Researcher: The starting design is an antibody Fv against a winged helix-turn-helix domain-containing protein from Colwelliaceae, possibly just one domain of it.

Target: MSLQRHKGKQQVTVMGSLSICKGSRQVKVDKQEVNLTSLEFNLLTLLMKHSPELLPRASIIKQLFHGAEHKQQVINIHISNLRKKLQHYSSGLSIQAMRGQGYYLVVEKSPL

Starting design: VH: DVQLQESGPSLVKPSQTLSLTCSVTGDSFASRSWSWIRKFPGNRLEYMGYVLYDDETAYNPSLKSRISITRDTSKNQYYLDLNSVTTEDTATYYCANFNLAYWGQGTLVTVSA VL: DIVLTQSPATLSVTPGNSVSLSCRASQSVGNSLHWYQQKSHESPRLLIKYASTRESGIPSRFRGRGRGTRFRLSINSVETEDFGMYFCQQNSSFPPTFGGGTKLEIK

Co-folded model of the target and the binder:
């Protein structure tokens, strides 16, 4: 499984049960649409880019908050909200935390 | 599948630096993150630290800043340096991927005068 | 650090019988608790990830359950190849930590 980049705004990136259309900002889990805020979408995209590796908190600040260090305090809230929305739809998706260090997306095929 | 292989000295004198290499085959080295773990006599396992795909590191505080983990993507290798070793650093050292699913075979390092 | 306490330290079992191993965490680890087997002169082998998901190639007689602070690994109808050390490991808080292990031995 891999994150793929395609030309054009209509390309769909698929990772396990998760699919994202970058141009329309449409997110689907198990082919069902999931409504994300703009920040949640950007966060998910960044998690997908590095999955299954750790996405450090510093990288989140740099890339999603333009280096605004005062936003570090709310990262956990945004991760929690995103996690709740994704966990309703698929057992193969989870956002894992390494407390104090960062987060990573685990995307598993339907193993069981 | 990913294969990892530790290499380096099996005997190190106290106060020296222990230096190990992990060679990785069968996967995309540069886009992944890597760990070092050690197992002491008596079966106690200790996570030592990681190096991420972007060279960010984190180390177990128990190592008191004696540890450095680095990588060389041109060689598909990452490294452990442990400074100022004592006999208490005698252990089997393992390299592994970030989520600890793939492990090397381990290399015993004895610290002895 | 999160301390993982495994019990019992040693389990003696006749092949064909079933066993259950315990791992208790000093604080919640959610489902970020993993089980490893290590036989003599081998590296650790991942058995169960995220409390209950078997790693690819692991026999169905291995089952994990639990969440939060209390976890168990069950082995139904133990086979002779199952003897060795079993470790739990948490990845919820840095540094990751391991339990002290349970030795599964014949008889």
């Amino acid at each position: 499984m891999s994150l793929q980049r395609h030309k054009g705004k209509q390309q769909v990136t698929v990772m396990g049960s998760l699919s994202i259309c970058k141009g329309s900002r449409q997110v689907k889990v198990d082919k069902q649409e999931v409504n994300l805020t703009s920040l949640e979408f950007n966060l998910l995209t960044l998690l997908m880019k590095h999955s299954p590796e750790l996405l450090p908190r510093a990288s989140i600040i740099k890339q999603l908050f333009h280096g605004a260090e005062h936003k570090q305090q709310v990262i956990n809230i945004h991760i929690s909200n995103l996690r709740k929305k994704l966990q309703h739809y698929s057992s193969g998706l989870s956002i894992q935390a390494m407390r104090g260090q960062g987060y990573y997306l685990v995307v598993e095929k339907s193993p069981l | 599948d990913v294969q990892l292989q530790e290499s380096g000295p099996s005997l190190v004198k106290p106060s020296q630096t222990l230096s190990l290499t992990c060679s990785v085959t069968g996967d995309s080295f540069a886009s992944r993150s890597w760990s070092w773990i050690r197992k002491f006599p008596g079966n106690r396992l200790e996570y030592m630290g990681y190096v991420l795909y972007d060279d960010e590191t984190a180390y177990n505080p128990s190592l008191k800043s004696r540890i450095s983990i680095t990588r060389d993507t041109s060689k598909n290798q990452y490294y452990l340096d442990l400074n100022s070793v004592t006999t208490e650093d005698t252990a089997t050292y393992y390299c592994a991927n970030f989520n600890l699913a793939y492990w090397g075979q381990g290399t015993l390092v004895t610290v002895s005068a | 650090d999160i301390v993982l306490t495994q019990s019992p330290a040693t389990l003696s079992v006749t092949p064909g019988n079933s066993v259950s191993l315990s791992c208790r965490a000093s604080q919640s680890v959610g489902n970020s608790l993993h089980w490893y087997q290590q036989k003599s002169h081998e590296s650790p082998r991942l058995l169960i990830k995220y409390a209950s998901t078997r790693e690819s190639g692991i026999p169905s007689r291995f089952r994990g359950r639990g969440r939060g602070t209390r976890f168990r690994l069950s082995i139904n109808s133990v086979e002779t190849e199952d003897f060795g050390m079993y470790f739990c490991q948490q990845n919820s808080s840095f540094p990751p930590t391991f339990g002290g292990g349970t030795k599964l031995e014949i008889k």

With the heavy chain (HC) and light chain (LC) each numbered sequentially, how does it sit?

Modeller: Every structure and binding outcome here is a prediction, not a measurement. The heavy chain covers a target loop: HC S33 hydrogen-bonds to E53, HC L52 lies against L54 and P56, and HC Y53 rests on H50 and E53 while bonding to the L54 backbone. HC Y50, HC F98 and LC F94 gather around target L54, M98 and Q101. The light chain also reaches target Q96, R99, Y104 and V106.

Researcher: Should I expect HC S31H with HC Y53H to leave binding intact, or change it?

Modeller: Change it, much for the worse, according to the prediction. HC S31 only grazes target E53, whereas HC Y53 supplies both packing and a backbone hydrogen bond. Losing the tyrosine is the likelier cause, but this candidate has no reliable pose to inspect.

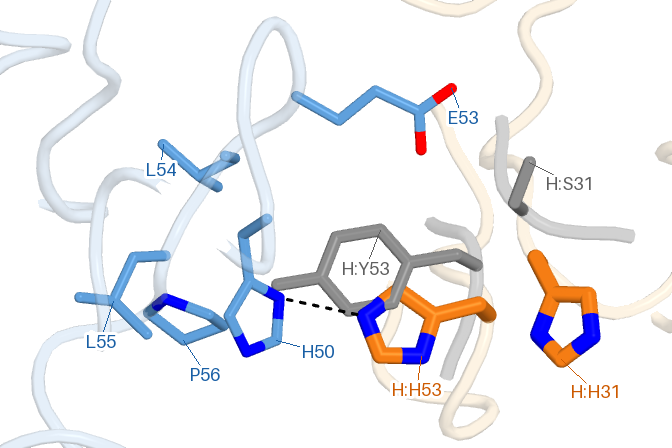
HC Y53H and S31H near target H50, E53 and L54, with old side chains gray, new ones orange and target residues blue. Only one of the repeated predictions is pictured each time, with dashes for its possible hydrogen bonds; the text counts only contacts that most of the models share.

Researcher: How does HC N99L with LC S92G look for binding?

Modeller: Promising: predicted binding improves, and this becomes the parent. In CDR-H3, HC N99 has no stable contact, while leucine packs against target Y104, plausibly a good nonpolar match for that ring. LC G92 keeps the backbone bond to target R99, and LC Y50 gains a hydrogen bond to target Y104. Neither mutation can take sole credit.

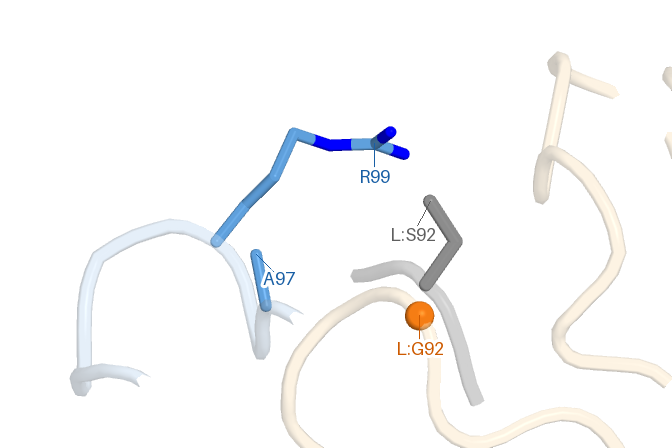
LC S92G beside target A97 and R99.

Researcher: Does HC L52V make this a better binder?

Modeller: No, a worse one in the model. In CDR-H2, leucine spans target L54 and P56, but the shorter valine reaches only P56, probably leaving a hydrophobic patch underfilled. LC S28 also loses its backbone bond to target R99.

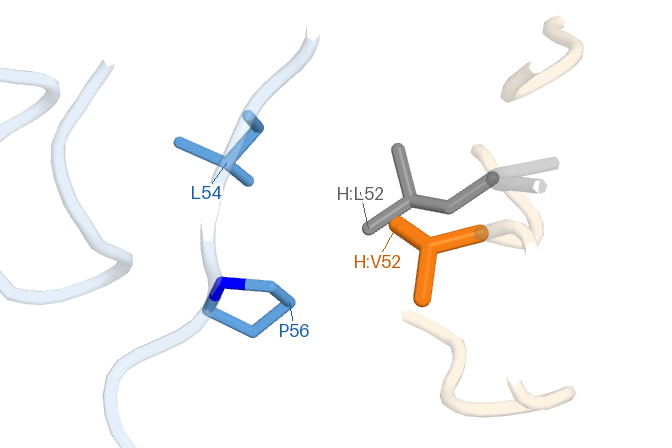
HC L52V beside target L54 and P56.

Researcher: Would HC R32H with HC L52Y preserve binding, or alter it?

Modeller: Alter it, with a steep predicted decline. Histidine gives up HC R32's salt bridge to target E53. The tyrosine touches more than leucine does, adding target L55, S59 and a bond to the L54 backbone. However, HC Y53 loses its own bond to that backbone, and HC L99 leaves target Y104. The larger ring may displace useful neighbours.

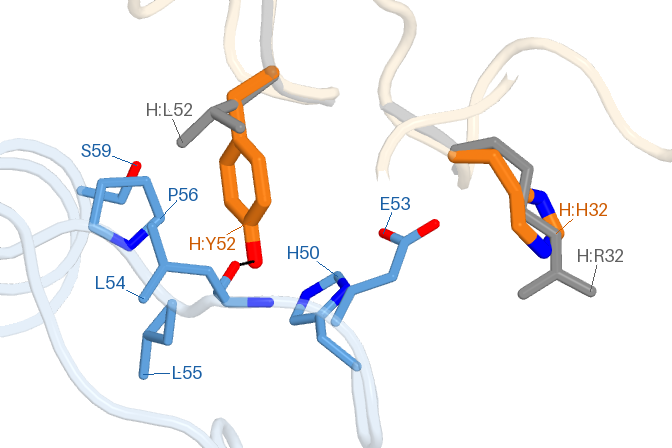
HC L52Y and R32H near target E53, L54, P56 and S59, with the old binder laid onto the new pose.

Researcher: What is the outlook for HC S33K with LC G92Y?

Modeller: Very poor; predicted binding deteriorates sharply. Lysine replaces HC S33's two hydrogen bonds to target E53 with a salt bridge, LC Y92 loses the bond to target R99, and the pose changes. Complementary charge apparently cannot make up for the original fit.

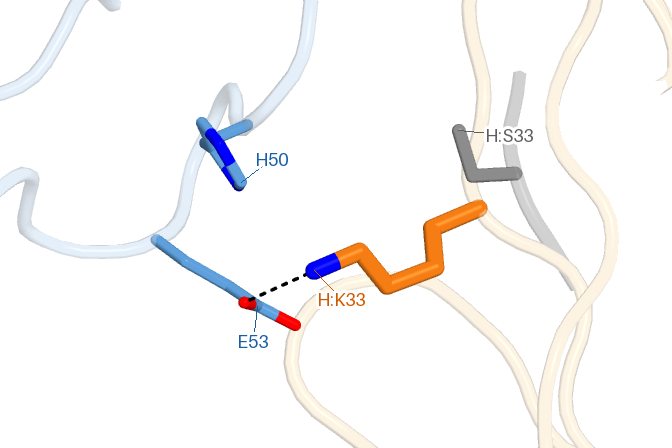
HC S33K near target H50 and E53, with the old binder laid onto the new pose.

Researcher: Do HC S31N and HC L52E give a better binder?

Modeller: No, a far worse one is predicted, with no dependable pose. HC S31 has little contact to lose, so I suspect the glutamate, which puts a charge where leucine meets nonpolar target L54 and P56.

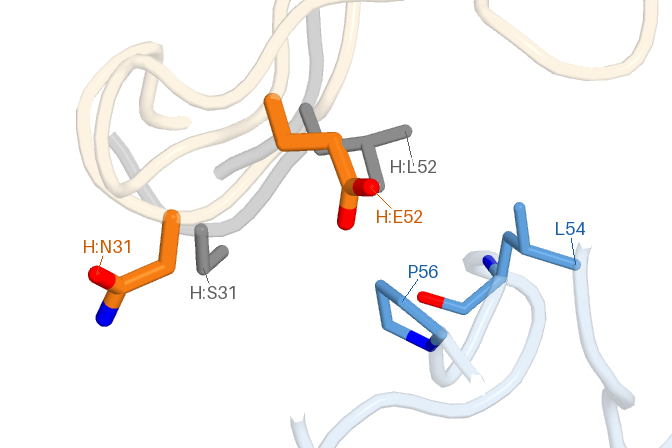
HC L52E and S31N with target L54 and P56, the variant laid onto the earlier design's pose.

Researcher: Should I expect binding to hold or shift with HC Y50G and LC N31P?

Modeller: Expect a large shift for the worse. The model finds no convincing pose. Glycine removes the side chain that hydrogen-bonds to target Q101, while proline may distort CDR-L1 where LC N31 brushes target Q96. Either could be responsible.

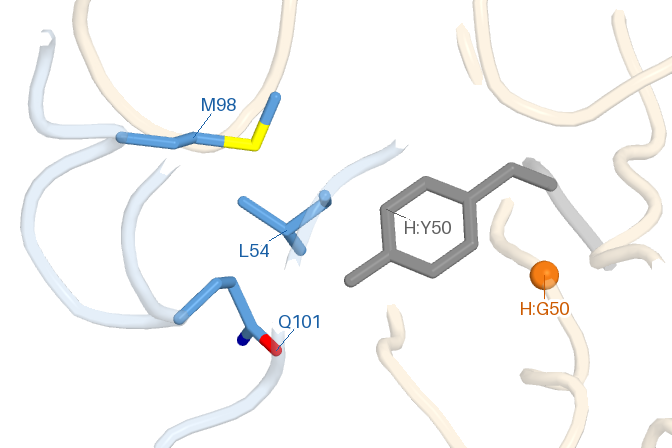
HC Y50G near target L54, M98 and Q101.

Researcher: How does binding look with HC L52I and HC L99F?

Modeller: Poor; it weakens in the prediction. Isoleucine, like valine, keeps target P56 but misses L54. Phenylalanine adds target P52 and E53 to its Y104 contact, yet HC F98 and LC N91 both lose hold of Y104, which suggests crowding.

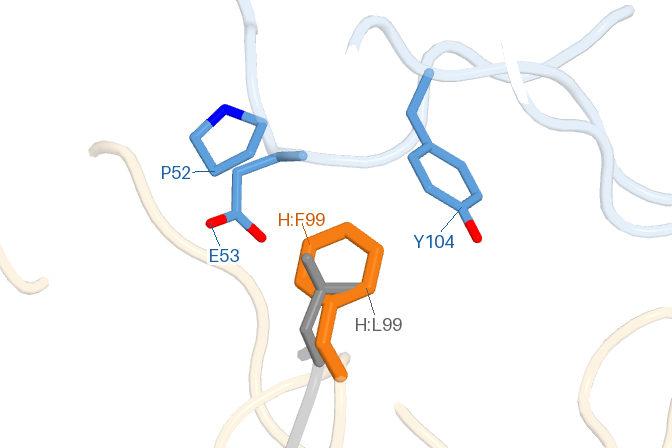
HC L99F among target P52, E53 and Y104.

Researcher: Does HC E56S improve the binder?

Modeller: Yes, it is predicted to, and this candidate becomes the parent. The CDR-H2 glutamate lies against target P56, which serine scarcely reaches. No new contact explains the gain, though removing a charge from beside a nonpolar ring may help.

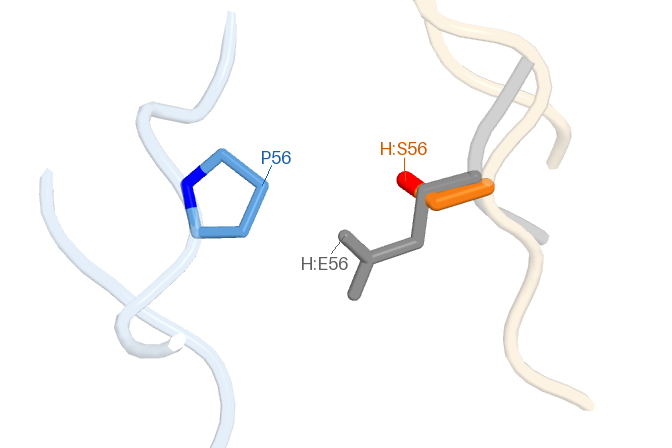
HC E56S beside target P56.

Researcher: Will HC R32Q leave binding as it is, or change it?

Modeller: Leave it about intact, by the prediction. The CDR-H1 arginine packs against target E53 and glutamine hardly does, so that contact seems dispensable. The parent keeps arginine.

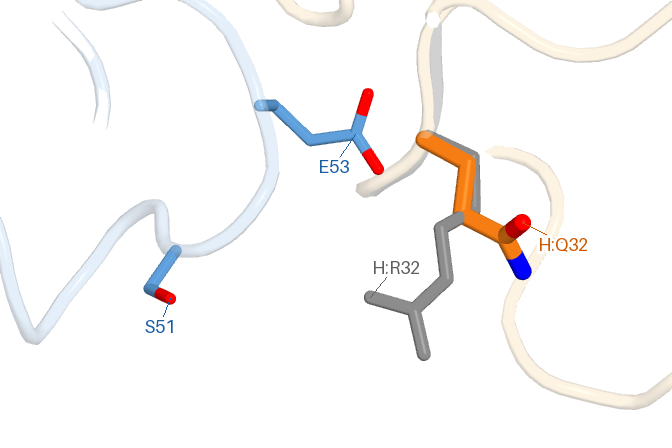
HC R32Q near target S51 and E53.

Researcher: How do LC N31G and LC S56G look?

Modeller: Unremarkable, with predicted binding essentially unchanged, so neither is kept. LC N31 gives up only a glancing contact with target Q96, and LC position 56 has no lasting contact either way.

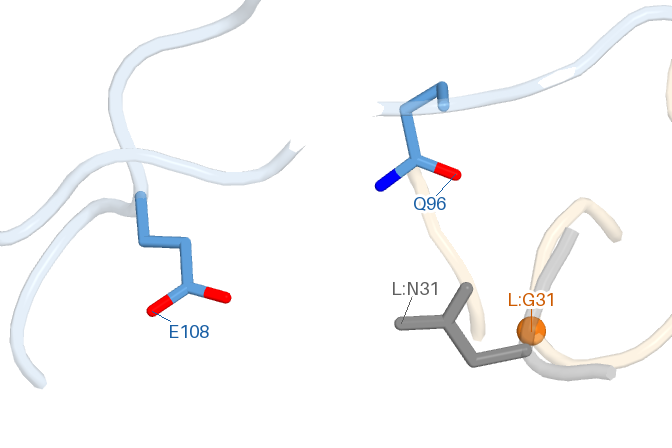
LC N31G near target Q96 and E108.

Researcher: Is the binder better with HC Y53R and LC F94Y?

Modeller: No, it is modelled as much worse. Arginine still touches target H50 and bonds to the K49 backbone, but abandons the tyrosine's hold on E53 and L54. LC Y94 keeps target M98 and Q101 and adds a backbone bond to R99. The visible losses point to HC position 53, without isolating it.

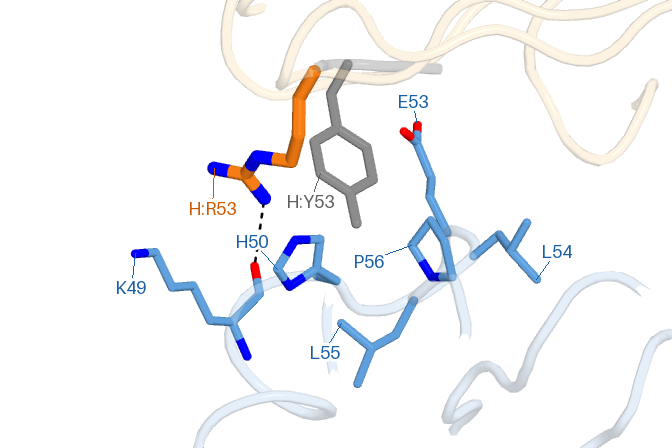
HC Y53R near target K49, H50, E53 and L54.

Researcher: Should I expect LC G92R to leave binding intact, or change it?

Modeller: Leave it roughly intact in the model, and the parent stays. The CDR-L3 bond to target R99 runs backbone to backbone and survives, even with two positive charges close together. Serine, glycine and arginine all support it.

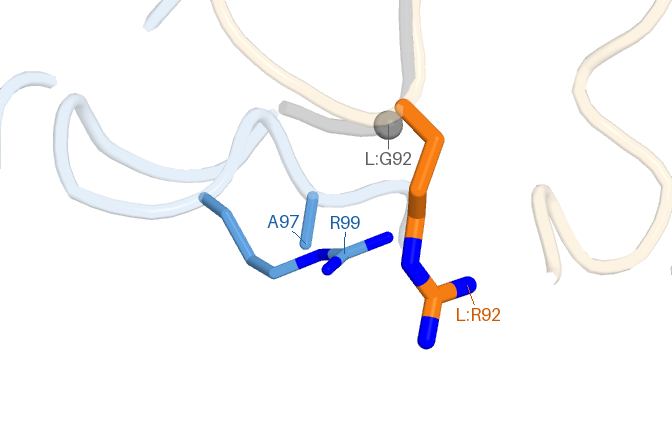
LC G92R beside target A97 and R99.

Researcher: What are the prospects for HC F98H with LC S32G?

Modeller: Poor; computed binding deteriorates. HC F98 touches target L54, M98 and Y104, whereas the smaller, more polar histidine retains only L54. Glycine also removes LC S32's hydrogen bond to target Q96. Both losses could matter.

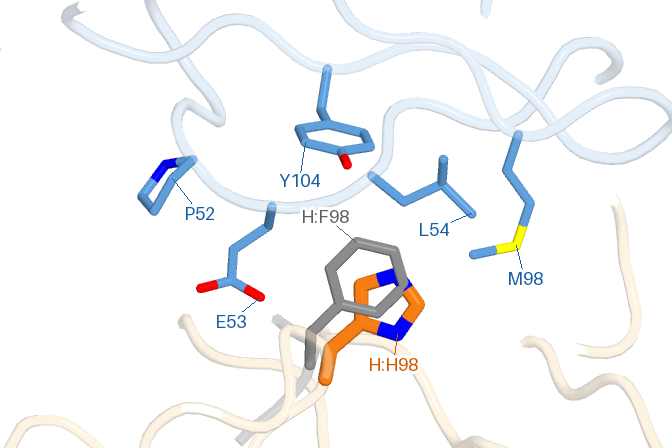
HC F98H among target L54, M98 and Y104.

Researcher: Do HC Y53R and LC Y50W make a better binder?

Modeller: No, a worse one is predicted. Arginine forms a salt bridge with target E53 and bonds to the K49 and H50 backbones, and tryptophan adds target Y104 to its Q96 and V106 packing. But HC positions 52 and 53 both lose target L54, and HC F98 loses M98. The additions seemingly cannot replace that hydrophobic cover.

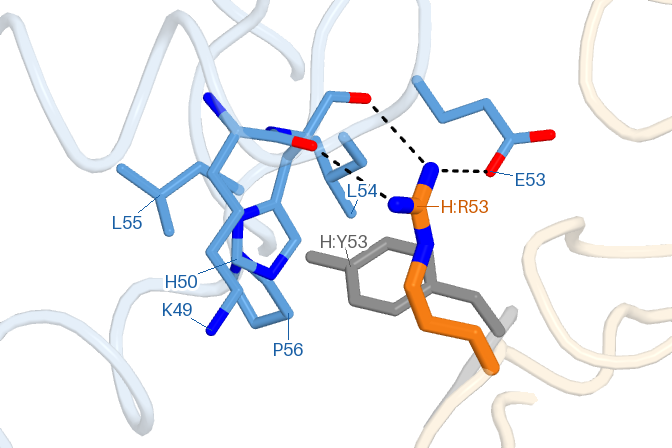
HC Y53R near target K49, H50, E53 and L54.

Researcher: Would HC Y53V with LC F94Y maintain binding, or change it?

Modeller: Change it, with a large predicted loss. Valine keeps none of HC Y53's contacts, while LC Y94 still lies against target M98 and Q101. That again implicates HC position 53, although LC F94Y appears only in much weaker candidates and may share the blame.

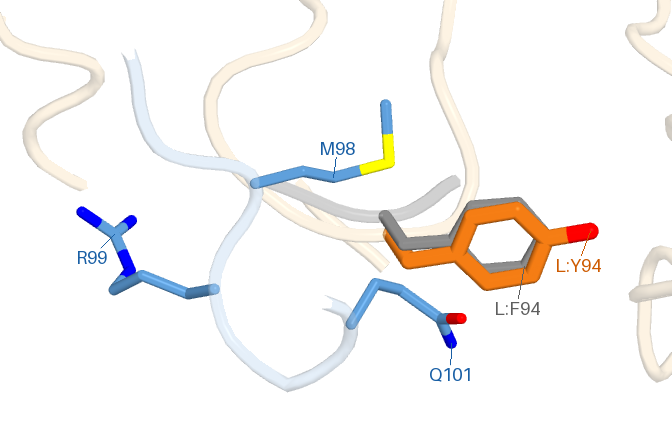
LC F94Y near target M98, R99 and Q101.

Researcher: Which design comes out best overall?

Modeller: The one carrying HC E56S, HC N99L and LC S92G. It has a confidently modelled interface and is predicted to bind far better than the start.

Its sequence: VH: DVQLQESGPSLVKPSQTLSLTCSVTGDSFASRSWSWIRKFPGNRLEYMGYVLYDDSTAYNPSLKSRISITRDTSKNQYYLDLNSVTTEDTATYYCANFLLAYWGQGTLVTVSA VL: DIVLTQSPATLSVTPGNSVSLSCRASQSVGNSLHWYQQKSHESPRLLIKYASTRESGIPSRFRGRGRGTRFRLSINSVETEDFGMYFCQQNGSFPPTFGGGTKLEIK

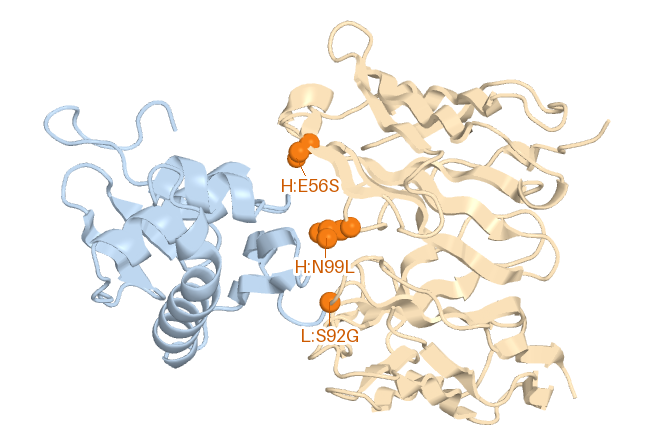
The final complex, with the target pale blue, the binder pale orange and side chains that differ from the start as orange spheres.

Researcher: What does this target want from a binder?

Modeller: The predictions favor nonpolar cover over target L54, P56, M98 and Y104, from leucine at HC 52, phenylalanine at HC 98 and LC 94, and leucine at HC 99. They favor tyrosine at HC 53, which combines packing with a bond to the target L54 backbone. The best design also holds target E53 with HC S33, Q101 with HC Y50, Q96 with LC S32, Y104 with LC N91 and R99 with the LC 92 backbone, though many of these preferences rest on paired mutations.

Serine is preferred to glutamate at HC 56, while HC 32 and LC 31, 56 and 92 tolerate some change. The predictions argue against branching near the backbone, bulk or charge at HC 52, against replacing the HC Y53 ring, and against extra contacts or salt bridges that cost the existing fit around target L54 and Y104.